# Nanobody recognition of a winged helix DNA-binding protein

Target, a winged helix DNA-binding protein from Rhodospirillales: MSKNRIVASAHLVSEQAAELSEYEYGLMVGWNAFQRWITRCMAAAGYGDLSSLDIMVLHSANHRDRVKRLADICFTLNVEDTHTVNYALKKLLKADLVVAEKRGKEVFYQTSEAGREACRKYREVREACLVDAFQALGGVNPDDIHDTARTLRALSGLYDQAARSATSL

Starting nanobody: QVQLVESGGGLVQAGGSLRLSCAASGSISDYGVTGWYRQAPGKQRELVAAIYNNGDIDYADSVKGRFTLSRDNAKNTVYLQMNSLKPEDTAVYYCNVVGFRKYWGQGTQVTVSS

The site comprised target strand residues Val99 to Arg103 and Val107 to Gln110, loop residues Val67 and Asp96, and a helical face bearing Leu93 and Lys94, with Lys90 nearby. The binder's CDR1 loop paired with a strand, CDR2 met the helix, and CDR3 set Phe100 against the strands and formed a salt bridge from Lys102 to target Asp96.

All structures and binding effects described here were computed, not measured. Each design changed binder residues in the parent, the best design up to that point. Numbering is sequential along each chain and follows no antibody scheme.

## Asn54→Gly + Asp56→Ser

In the starting CDR2, Asn54 rested against target Lys90 and Asp56 formed a salt bridge with it. Predicted binding was stronger after the changes, and this design became the parent. Neither new residue kept a steady contact, so the contacts did not explain the gain, and neither change could be credited alone.

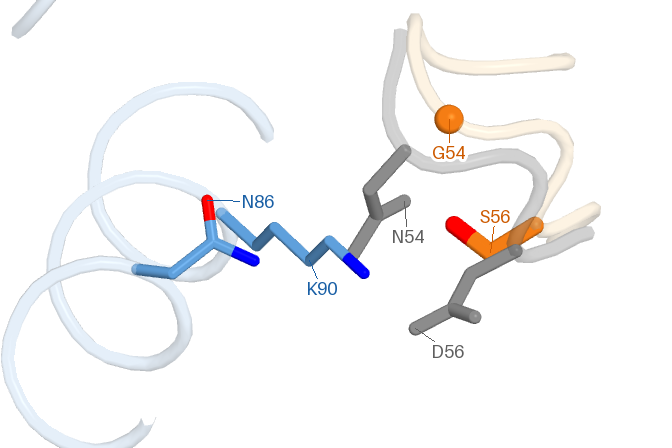
Asn54→Gly + Asp56→Ser, with old side chains in gray, new in orange, and target Asn86 and Lys90 in blue. Dashes in these pictures mark polar contacts in a single prediction; the text goes by what most predictions agree on, which may be fewer bonds.

## Tyr52→Gln + Phe100→Tyr

Tyr52 lay against target Lys94, while Phe100 nestled among target residues including Val67, Val99, Arg103 and Phe108. Predicted affinity fell sharply, and the binder could not be placed reliably. Losing one ring or adding a hydroxyl to the other, closely surrounded ring may have been responsible.

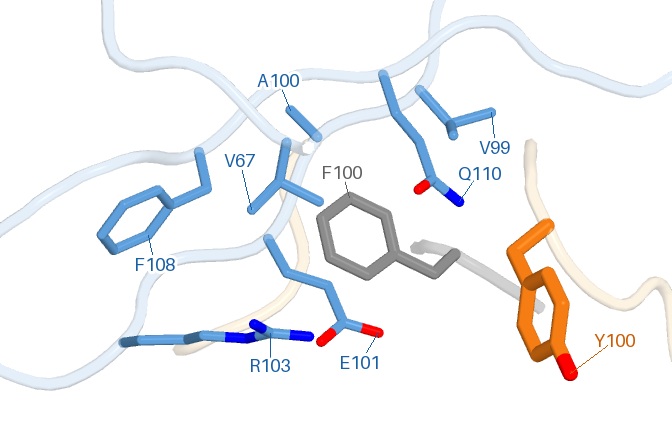
Phe100→Tyr, overlaid on the parent's pose, among target residues including Val67, Val99, Arg103 and Phe108.

## Tyr52→Trp

The tyrosine beside target Lys94 gave way to a larger aromatic residue. The modelled interaction got much weaker. Trp52 nevertheless touched target Leu93 and Lys94, and binder Asn53 gained a hydrogen bond to target Tyr109. These added contacts left the loss unexplained.

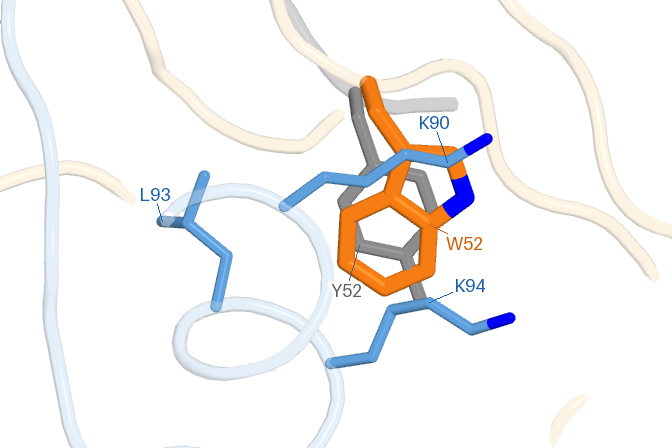
Tyr52→Trp beside target Lys90, Leu93 and Lys94.

## Gly32→Ile + Phe100→Leu

Gly32 in CDR1 shared a backbone hydrogen bond with target Ala100, and Phe100 spanned the target strands. Predicted binding was far weaker, with no dependable binding geometry. A branched side chain may have obstructed the backbone pairing, or leucine may have covered the strands less well than a flat ring.

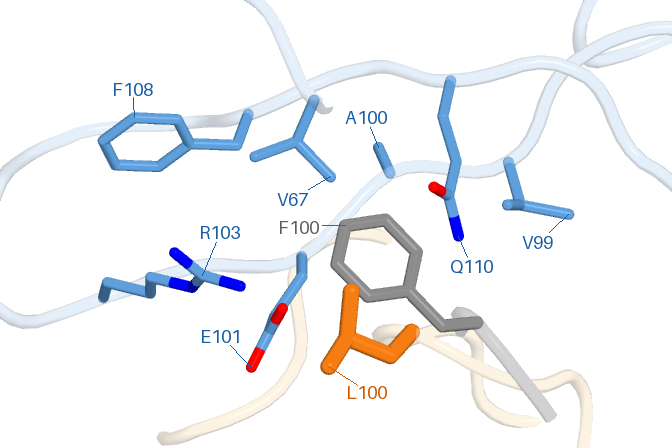
Phe100→Leu among target residues including Val67, Val99, Arg103 and Phe108.

## Gly32→Tyr + Gly99→Pro

Two glycines were replaced: Gly32, paired with target Ala100, and Gly99 in CDR3, which grazed target Val99, Ala100 and Glu101. Predicted affinity fell steeply, and the binder's placement became uncertain. Glycine permits close approach and unusual backbone angles, which a bulky tyrosine or rigid proline could have prevented.

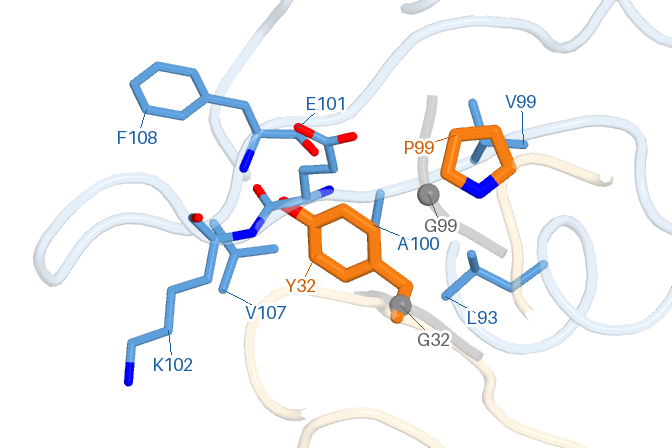
Gly32→Tyr + Gly99→Pro, overlaid on the parent's pose, near target Leu93, Val99 to Lys102, Val107 and Phe108.

## Tyr31→Arg

In CDR1, Tyr31 leaned on target Glu101. With arginine there, the modelled interaction got much weaker, and no convincing arrangement emerged. Although arginine could in principle pair with glutamate, the ring's packing apparently mattered more than opposite charge.

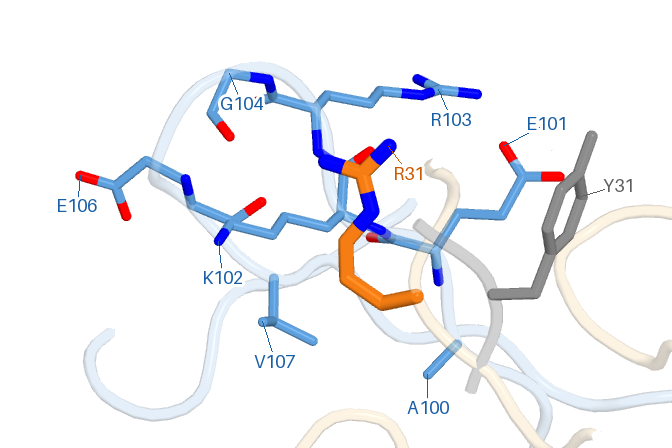
Tyr31→Arg, overlaid on the parent's pose, near target Ala100 to Gly104.

## Gly99→Asp

Gly99, in light contact with target Val99 to Glu101, was changed alone. Predicted binding was much weaker, and the complex could not be modelled with confidence. Aspartate may have crowded the strand, distorted CDR3 or been repelled by target Glu101.

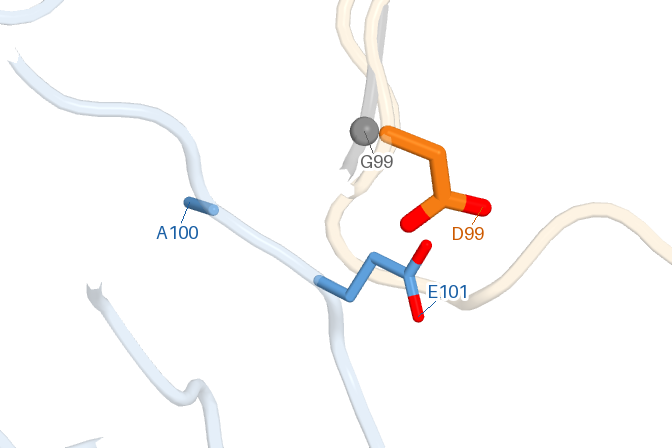
Gly99→Asp, overlaid on the parent's pose, beside target Ala100 and Glu101.

## Gly54→Asp

The parent's Gly54 had no lasting contact with the target. Predicted affinity was about the same with aspartate, and the parent was kept. Asp54 formed a salt bridge with target Lys90, but the attraction perhaps only repaid the cost of stripping water from both charges.

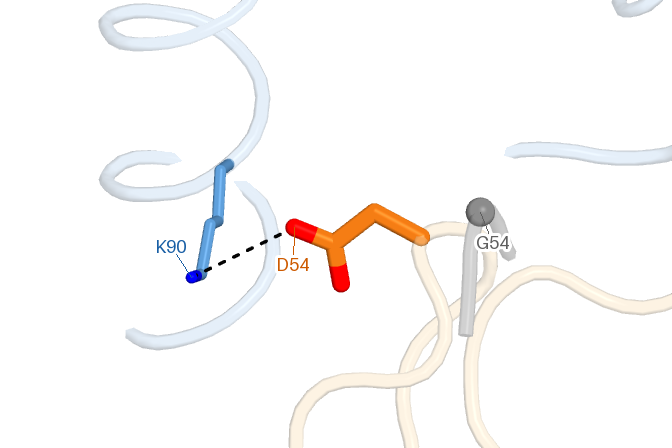
Gly54→Asp beside target Lys90.

## Val33→Ile + Thr34→Met

At the end of CDR1, Val33 brushed target Leu93, and Thr34 made no consistent target contact. The modelled interaction got far weaker, leaving the binder's orientation unresolved. Added bulk at either position may have disturbed the loop's own packing.

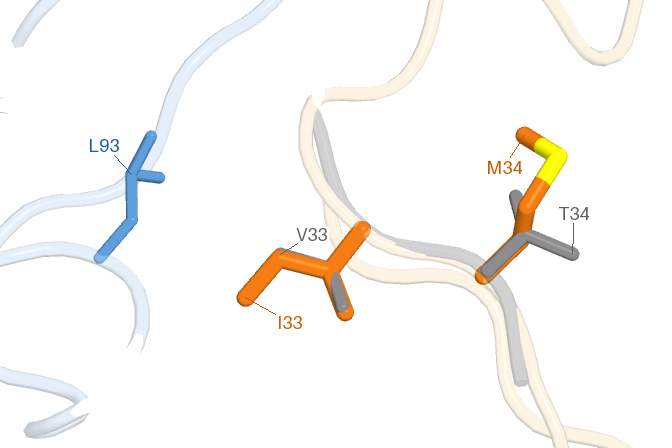
Val33→Ile + Thr34→Met near target Leu93.

## Gly32→Glu + Tyr52→Asn

Gly32 was hydrogen-bonded to target Ala100, and Tyr52 rested on target Lys94. Replacing both brought a large fall in predicted affinity and no trustworthy model of the complex. Disrupted strand pairing and lost aromatic packing were both plausible causes.

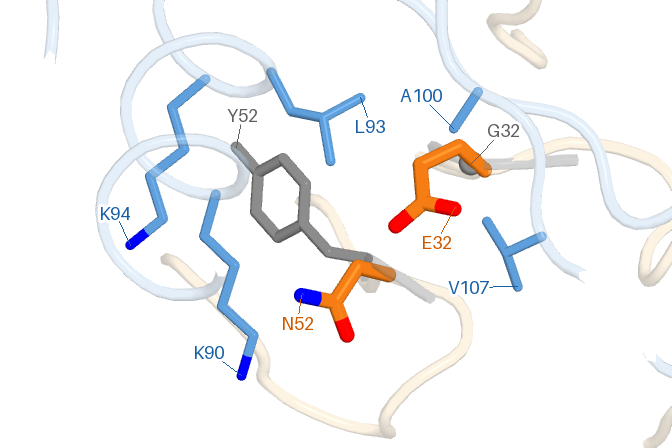
Gly32→Glu + Tyr52→Asn, overlaid on the parent's pose, near target Lys90, Leu93, Lys94, Ala100 and Val107.

## Asp30→Glu + Tyr31→Trp

Asp30 lay against target Lys102 and hydrogen-bonded to it, backbone to backbone, while Tyr31 touched target Glu101. Predicted binding was far weaker, and where the binder sat was unclear. Both changes preserved chemical character but added size, suggesting that this part of CDR1 depended on a close fit.

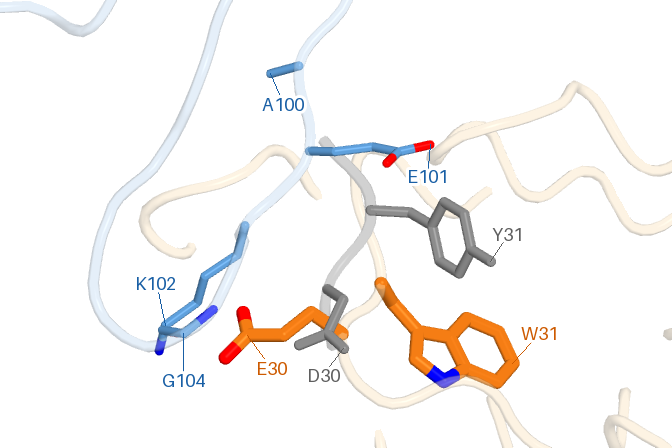
Asp30→Glu + Tyr31→Trp, overlaid on the parent's pose, near target Ala100, Glu101, Lys102 and Gly104.

## Asp58→Ala

Asp58 in CDR2 only skimmed target Lys94 in the parent, although the two had formed a salt bridge at the start. With alanine, predicted affinity fell sharply. Ala58 held no steady contact, binder Tyr31 lost its packing against target Glu101, and binder Asn53 gained a hydrogen bond to target Tyr109. These distant effects suggested that the carboxylate helped orient the binder.

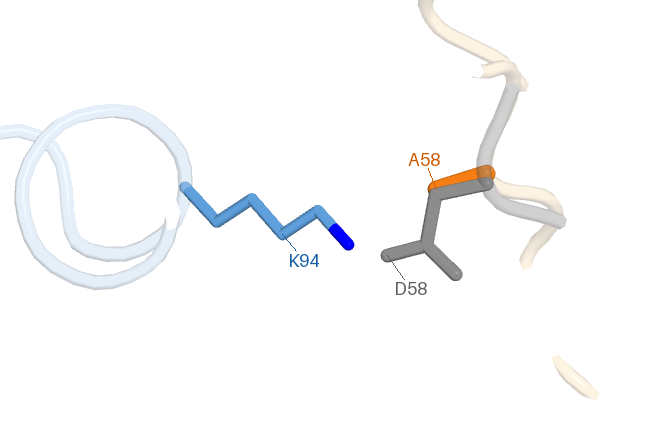
Asp58→Ala beside target Lys94.

## Asn53→Leu

Asn53 in CDR2 made only glancing contact with target Lys90, Val107 and Tyr109. The modelled interaction got stronger, and this design became the parent. Leu53 packed against target Val107, and binder Val33 settled onto target Leu93. A nonpolar side chain probably suited this hydrophobic patch better than an amide, which is costly to remove from water.

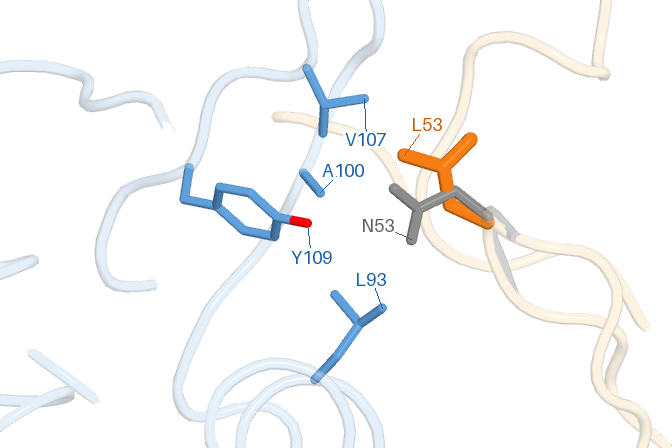
Asn53→Leu among target Leu93, Ala100, Val107 and Tyr109.

## Tyr52→Pro

In the new parent, Tyr52 contacted target Leu93 and Lys94. Predicted binding was weaker with proline. Pro52 reached the same residues, but binder Asp58 lost its salt bridge to target Lys94, perhaps because the tyrosine had helped position that lysine or proline had reshaped CDR2.

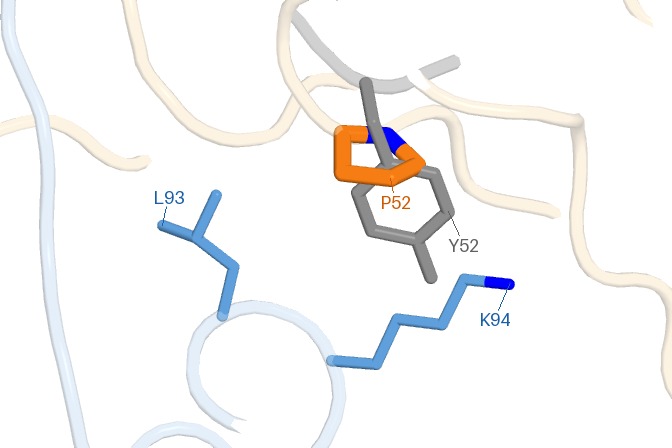
Tyr52→Pro beside target Leu93 and Lys94.

## Ser56→Asp + Val98→Ala

Ser56 had no stable target contact, and Val98 in CDR3 lightly touched target Val99 and Ala100. Predicted affinity was essentially unchanged, so the parent stayed. Asp56 formed salt bridges with target Lys90 and Lys94, while Ala98 just reached target Ala100. Either both changes mattered little or their effects cancelled.

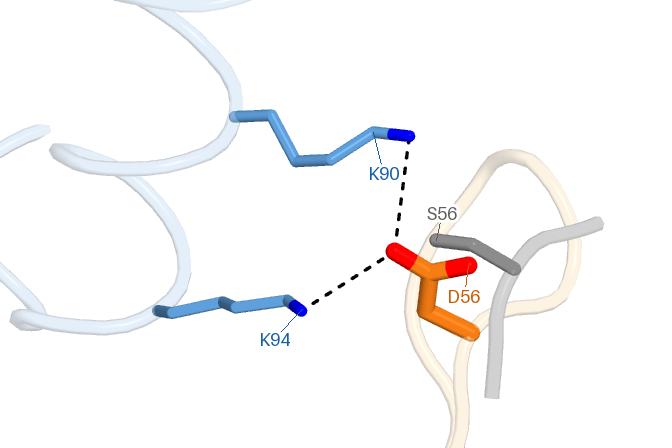
Ser56→Asp beside target Lys90 and Lys94.

## Asn53→Leu + Asn54→Gly + Asp56→Ser

The best design overall carried these three changes: QVQLVESGGGLVQAGGSLRLSCAASGSISDYGVTGWYRQAPGKQRELVAAIYLGGSIDYADSVKGRFTLSRDNAKNTVYLQMNSLKPEDTAVYYCNVVGFRKYWGQGTQVTVSS

Its predicted binding was much stronger than that of the starting nanobody, and its interface was modelled with moderate confidence.

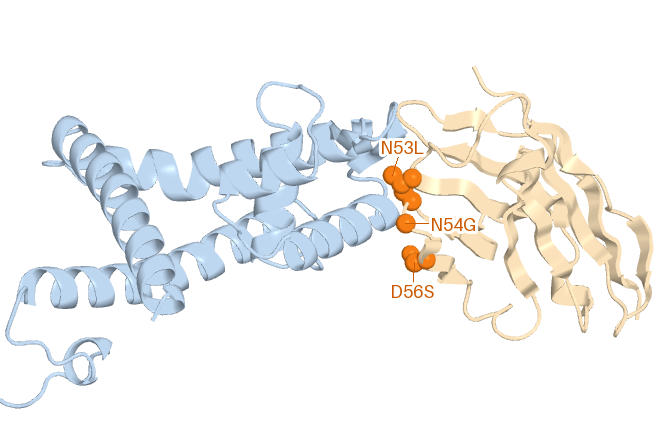
The whole final complex, with the target in pale blue, the binder in pale orange and side chains differing from the start as orange spheres.

## What the target wanted from a binder

Along the target strands, the predictions favored backbone pairing through binder Asp30 and Gly32, with the rings of Tyr31 and Phe100 packed alongside and glycine at position 99. The evidence for binder positions 30, 32 and 100 came only from contacts and combined changes. Toward the helix, they favored nonpolar Leu53 and Val33 against target Val107 and Leu93, and Tyr52 and acidic Asp58 against target Lys94. Binder Lys102 kept its salt bridge to target Asp96 but was never varied.

Small, neutral residues sufficed at binder positions 54 and 56, where added salt bridges brought no evident gain. The predictions argued against enlarging CDR1 residues, replacing the glycines beside the strand, exchanging Tyr52 or removing the charge of Asp58.